The starting design was a 92-residue helical minibinder that rested its third and fourth helices against a putative 4-hydroxy-4-methyl-2-oxoglutarate aldolase from Chloroflexota.

Target sequence: MSMEIRCLFPDLGPMVGYAATATIRAKSPGHGDQTALYQHVRDVAGPRVVVVQDLDEPPGLGSLWGEVNATIFGALGCAGCVTNGCVRDLKEARAMGFHFFAAGPGVSHAYVRVESAGEPVTVGGLRVSPGDLIHADQHGVLLIPIEVAAELASAAERVVAAEQRLLRWVRSPEFDADELIERRRIKH

Starting design: GKKAKREAMKELNELLEKANKAKSEEEFKELFDELEEVVEKYLPDNKEVKGFVKYAKFLAKLHYARYGSLEVFRRYLKYALAPAQWAARRMN

A model of the two together, with the target as the first chain:
């Protein structure tokens, strides 16, 4: 049973970055390859978001993410993580500004290890490939087509400018409720 | 060339140092402007880096207006620096 992915630090603002991908297991002992994950992270253009699929059933038996890894991956240029598993050391990660998007807090490493790095993963029903542009906030996790990122900013600036023009008129001596109603009727 | 790469990395590293030390909204806005100038100077054809810098600047302004935190400005300026540094390291 998979759990909903939650934004654990909404007051940090949206997390933005290019996906580095990995899978983990923690249920039983095994060999892992965390060096492969470090190498993959360096090969993704920054800023980076580490997207981790917990392969345990159920997920969240052990966490990759705690203070040590938040510190290491932060130093590697990562803004935070997205996982269907659990995370630890919330106060420490929040204090350094490292985002956690996870099913919730956990208490144990268990036998956590990196099974693979640099392959597409599925987390919370979202398929993520290495290099995908992630935007994540309290409302969810999205993939943004890279080619439209500048256009999104420009479009948003136009909407904000139009709203400010409306607000200035509403606050002015020239504001007229009948004219407001007429403008609304024309537009929809 | 190799000379342009070295100069671009020097300017971007200096911007990162300034970003770590900045303490006012005005300083952060100036640093974003400097970053856009550096990107235009050394990476004029890299639409992805230019687009991401603009996106990060927009997010910084929006979330500063909503939450009032200078650390939001710092975070997004550093986010914008990362792809510029990545691209500059790969200049021919």
């Amino acid at each position: 049973m998979s759990m909903e992915i939650r934004c654990l630090f909404p007051d940090l603002g949206p997390m933005v970055g290019y996906a580095a991908t990995a899978t983990i297991r923690a249920k039983s002992p095994g060999h892992g390859d965390q060096t492969a994950l470090y190498q993959h992270v360096r090969d993704v253009a920054g800023p980076r978001v580490v997207v981790v699929q917990d392969l345990d059933e159920p997920p969240g038996l052990g966490s990759l993410w705690g203070e040590v890894n938040a510190t290491i991956f932060g130093a590697l240029g990562c803004a935070g993580c997205v996982t269907n598993g659990c995370v630890r050391d919330l106060k420490e990660a929040r204090a350094m500004g490292f985002h956690f998007f996870a099913a919730g807090p956990g208490v144990s490493h268990a036998y956590v290890r990196v099974e693979s790095a640099g392959e597409p993963v599925t987390v919370g029903g979202l398929r993520v490939s290495p290099g995908d542009l992630i935007h994540a906030d309290q409302h969810g996790v999205l993939l943004i087509p890279i080619e439209v990122a500048a256009e999104l900013a420009s479009a948003a600036e136009r909407v904000v400018a139009a709203e400010q023009r409306l607000l200035r008129w509403v606050r002015s001596p020239e504001f007229d409720a009948d004219e407001l109603i007429e403008r609304r009727r024309i537009k929809h | 060339g190799k000379k342009a790469k070295r100069e671009a990395m020097k300017e971007l590293n200096e911007l990162l140092e300034k970003a770590n030390k900045a303490k006012s909204e005005e300083e952060f806005k100036e640093l974003f402007d400097e970053l856009e100038e550096v990107v235009e100077k050394y990476l004029p054809d890299n639409k992805e880096v230019k687009g991401f810098v603009k996106y990060a600047k927009f997010l910084a302004k929006l979330h500063y207006a909503r939450y009032g935190s200078l650390e939001v400005f710092r975070r997004y300026l550093k986010y914008a620096l990362a792809p510029a540094q990545w691209a500059a390291r790969r200049m021919n």

On binder helix 3, Phe52, Tyr55, Phe58 and Leu59 covered a largely nonpolar stretch of target strands and helix. On helix 4, Arg75 and Tyr76 met the target's Leu12–Pro14 segment, while Tyr79, Ala82, Pro83 and Trp86 followed its Asp43–Pro47 segment. All structures and binding effects described here were computed, not measured.

L59F in helix 3 was predicted to disfavor binding strongly. Leu59 had packed against target His135, and the mutant could not be placed with confidence. A rigid aromatic ring may have been too large for that space.

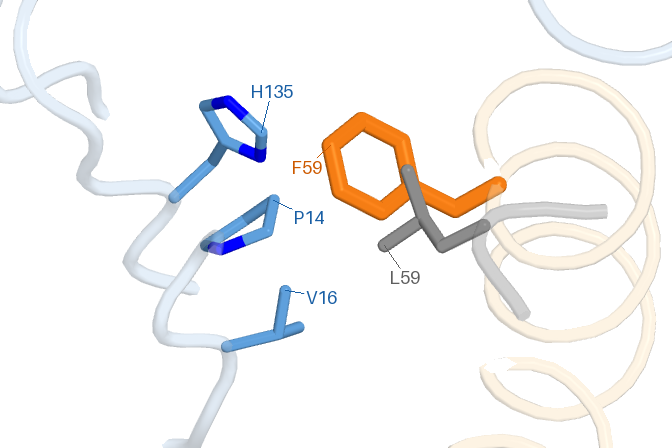
L59F near target Pro14, Val16 and His135, with the old side chain gray, the new one orange and target residues blue. Throughout, dashed lines are the polar contacts of just the one model drawn; a bond that most other predictions lack is treated as absent in the text.

Following F52M, the binder was expected to bind far less tightly. Phe52 had lain across target Val16, Tyr18, Pro47 and Leu133, whereas methionine gave no reliable pose. Both are hydrophobic, so this patch probably needed the broad, flat ring.

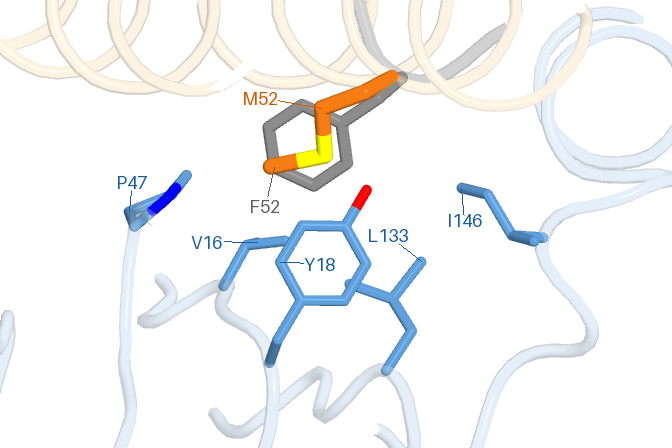
F52M among target Val16, Tyr18, Pro47 and Leu133.

With Y76W, the target was predicted to be bound worse than by the starting design. Tyr76 had packed against target Pro14 and hydrogen-bonded to its backbone. Tryptophan left the placement uncertain, perhaps because its larger ring crowded the loop.

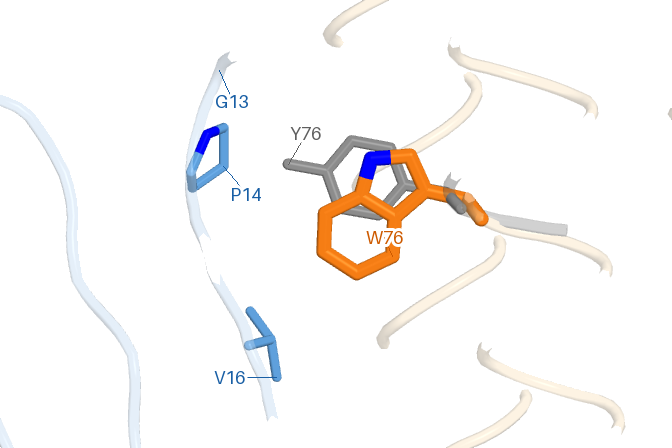
Y76W beside target Gly13, Pro14 and Val16.

Together, G51V, Y79L and P83K strongly disfavored modelled binding. Binder Gly51 had grazed target Ala149 and Ala150, Tyr79 had covered Pro47 and Ala79, and Pro83 had rested on Gly46 and Pro47. No dependable pose emerged, and the loss could not be assigned to one change.

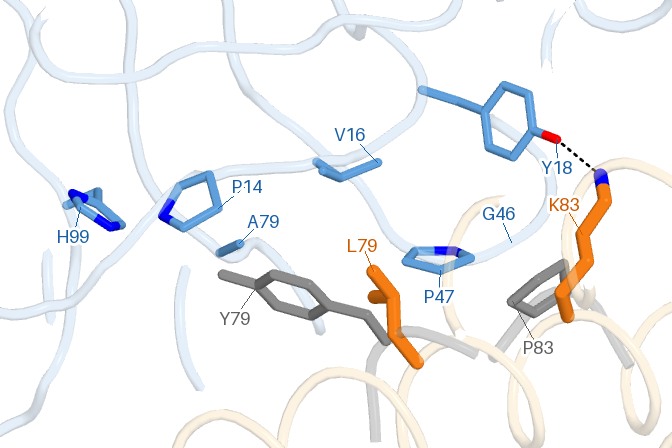
P83K and Y79L near target Gly46, Pro47 and Ala79.

Following P83A, the binder was predicted to bind more tightly, and this mutant became the working design. Alanine only brushed target Gly46 and Pro47, but binder Trp86 gained a hydrogen bond to the target's Val44 backbone and Tyr55 reached target Ala149, while a few other contacts lapsed. Removing proline may have let helix 4 settle better along the loop.

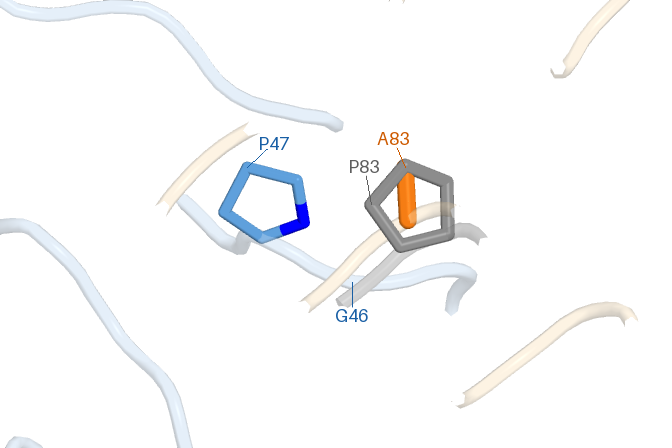
P83A beside target Gly46 and Pro47.

With Y79L alone, the target was expected to be bound far worse than by the working design. Tyr79 had spanned target Val16, Pro47 and Ala79, and the mutant had no trustworthy placement. Leucine was probably too short to bridge them, which could also have contributed to the triple mutant's loss.

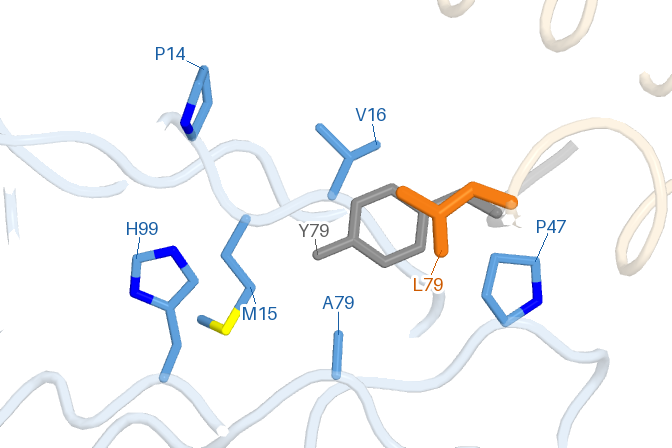
Y79L among target Val16, Pro47 and Ala79.

R90E, near the end of helix 4, had a roughly neutral influence on predicted binding and was not kept. Arginine had skimmed target Arg42 and Asp43, and glutamate made no lasting contact. Tolerance of a charge reversal suggested a peripheral position.

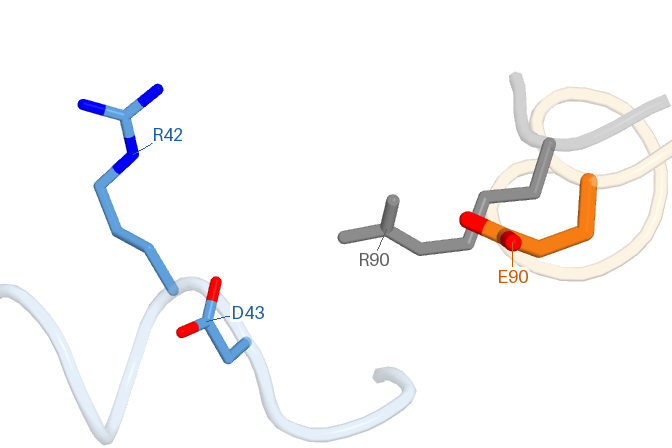
R90E near target Arg42 and Asp43.

Following R6K, E34K and A83N, the binder was predicted to bind far more tightly, and all three changes were carried forward. Where alanine had hardly touched, Asn83 hydrogen-bonded to the backbone of target Gly46. Binder Lys54 also gained packing on target Ala153 and a hydrogen bond to Ser154. Positions 6 and 34, on helices 1 and 2, made no steady target contact before or after. An amide suits exposed loop backbone, so Asn83 was the likeliest contributor, though it was never tested alone.

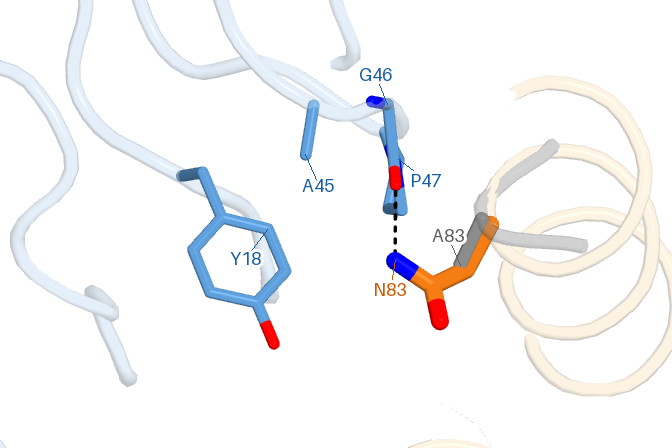
A83N beside target Ala45, Gly46 and Pro47.

With E48V in helix 3, the target was predicted to be bound worse than by the working design. Valine packed against target Ile146, which glutamate had only grazed, but binder Lys54 lost its hold on target Ala153 and Ser154. The closer local fit may have shifted the helix unfavorably.

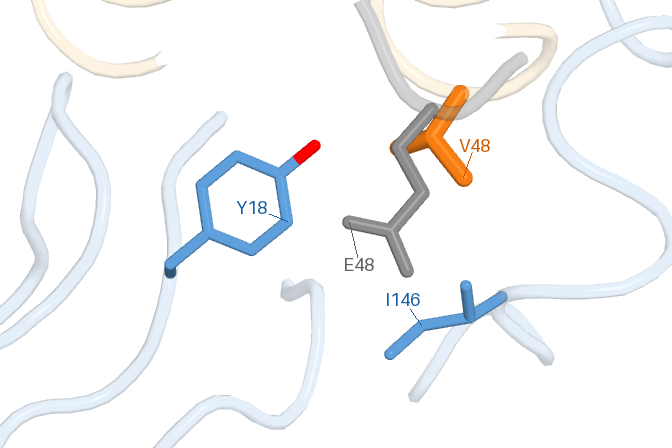
E48V near target Tyr18 and Ile146.

A82D in helix 4 left computed binding about the same and was not adopted. Packing at this position moved from target Pro47 to Gly46, and binder Phe52 lost contact with target Val16. The loop's edge apparently accepted a small acidic side chain without benefiting from it.

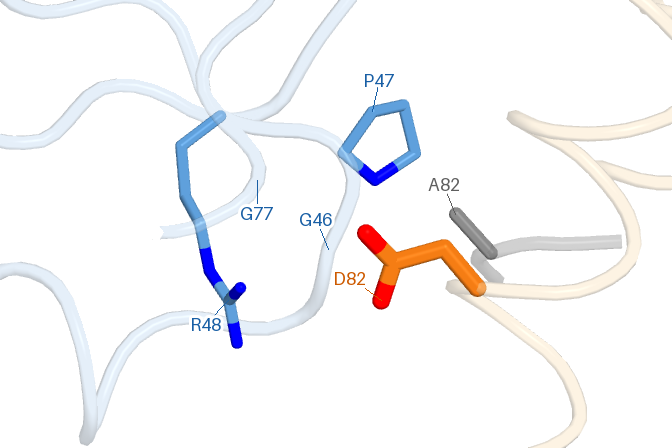
A82D beside target Gly46, Pro47 and Arg48.

Following V72L, Y76H and A82G, the binder was expected to bind far less tightly. Leu72, like valine, only brushed target Leu12 and Gly13. His76 stayed on target Pro14 but lost tyrosine's hydrogen bond and its Val16 contact, while Gly82 gave up packing on target Pro47. Glycine may also have loosened helix 4, but the effects could not be separated.

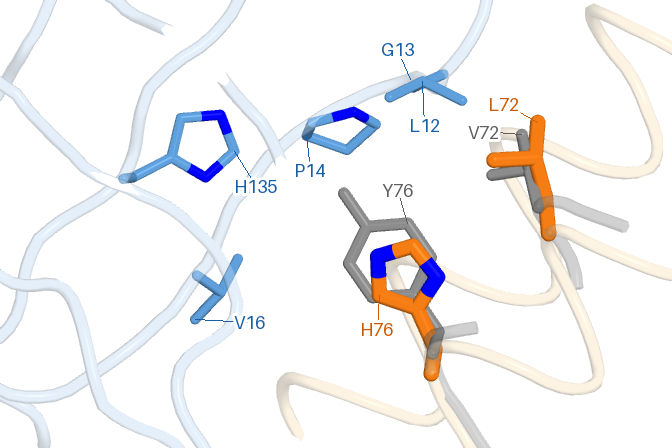
Y76H and V72L near target Leu12, Gly13, Pro14 and Val16.

With E48T, the target was modelled as bound worse than by the working design. Threonine, like valine, packed against target Ile146, and binder Lys54 again came away from target Ala153. Both β-branched replacements thus seemed to gain one contact at a cost farther along the helix.

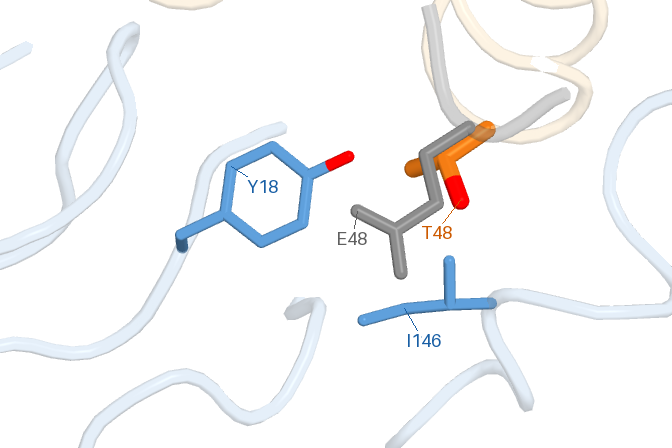
E48T near target Tyr18 and Ile146.

K54L in helix 3 was predicted to disfavor binding. Lysine had lain along target Ala153 and Ser154 and hydrogen-bonded to the serine, whereas leucine scarcely reached Ala153. A new salt bridge from binder Lys61 to target Glu157 did not compensate, suggesting that lysine's length and polar tip mattered.

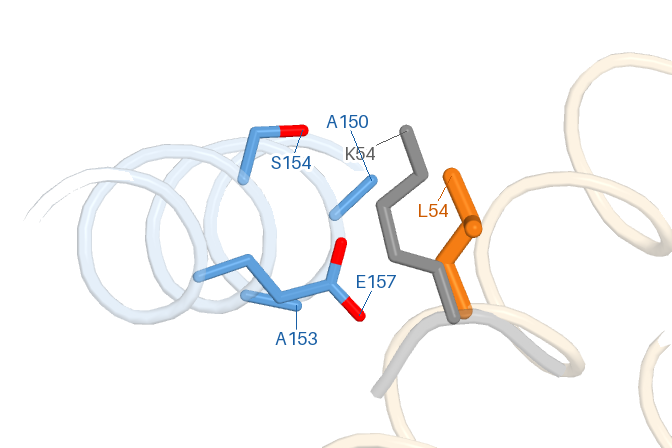
K54L beside target Ala153, Ser154 and Glu157.

Following Y76L, the binder was predicted to bind more tightly, and the change joined the working design. Leucine gave up tyrosine's hydrogen bond and packing, keeping only a light touch on target Pro14. However, binder Tyr55, Val72 and Tyr79 gained packing on target Val16, Gly13 and Met15, respectively. A smaller, nonpolar, helix-favoring residue may have let its neighbors seat more closely.

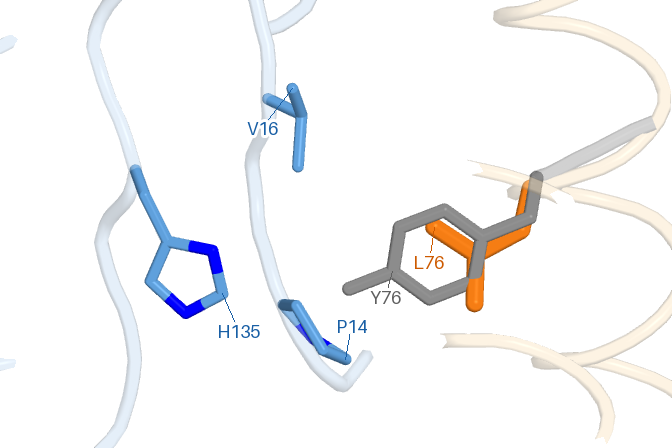
Y76L near target Pro14, Val16 and His135.

With W86L, the target was expected to be bound worse than by the working design. Tryptophan had covered target Val44 and Ala45, but leucine reached only Ala45. Contacts also shifted along helix 3, where Lys54 lost its hydrogen bond to target Ser154. The large ring probably helped hold the binder's orientation.

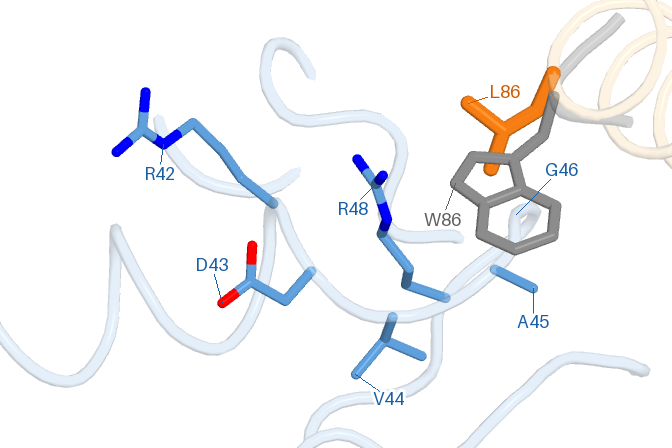
W86L beside target Val44 and Ala45.

Together, L59I, A82G and N83T strongly disfavored predicted binding. Ile59 kept target His135 and added Pro14, and Thr83 still hydrogen-bonded to target Gly46. Gly82, however, only skimmed target Pro47, and binder Lys54 lost its contacts with target Ala153 and Ser154. These contacts did not clearly explain so large a drop. Both mutants containing A82G fared far worse, but neither isolated it.

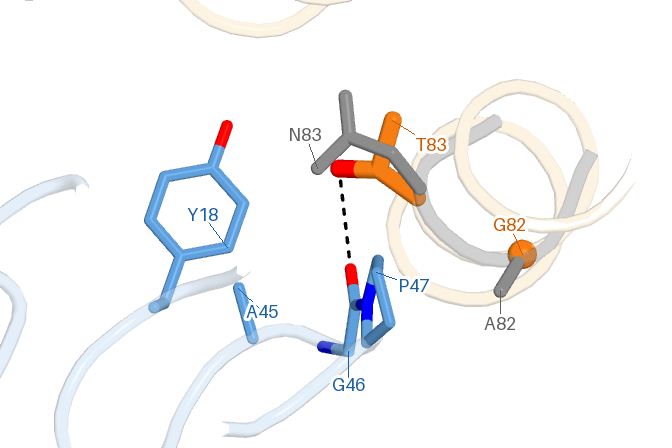
N83T and A82G near target Ala45, Gly46 and Pro47.

The best design overall carried R6K, E34K, Y76L and P83N. It had a confidently modelled interface and was predicted to bind far better than the starting design.

Final design: GKKAKKEAMKELNELLEKANKAKSEEEFKELFDKLEEVVEKYLPDNKEVKGFVKYAKFLAKLHYARYGSLEVFRRLLKYALANAQWAARRMN

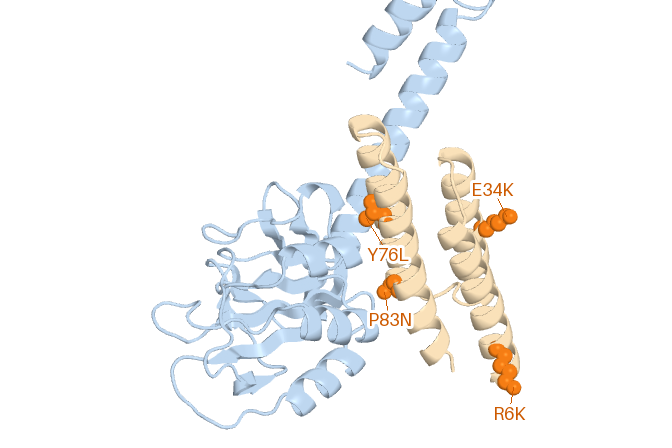
The final complex, with the target pale blue, the binder pale orange and side chains that differ from the start as orange spheres.

The predictions favored an aromatic core, with binder Phe52 on the target's Val16, Tyr18, Pro47 and Leu133 patch, Tyr79 across target Pro47 and Ala79, and Trp86 over target Val44 and Ala45. Around it, they favored leucine at binder positions 59 and 76, and polar side chains able to reach a partner: Lys54 for target Ser154 and, probably, Asn83 for the Gly46 backbone. Binder Tyr55, Phe58, His63, Tyr67 and Arg75 also made contacts but were never varied, while positions 82 and 90 tolerated acidic residues. The predictions argued against replacing the core rings with aliphatic chains, adding larger rings at 59 or 76, placing β-branched residues at 48, keeping proline at 83 and, less certainly, introducing glycine at 82.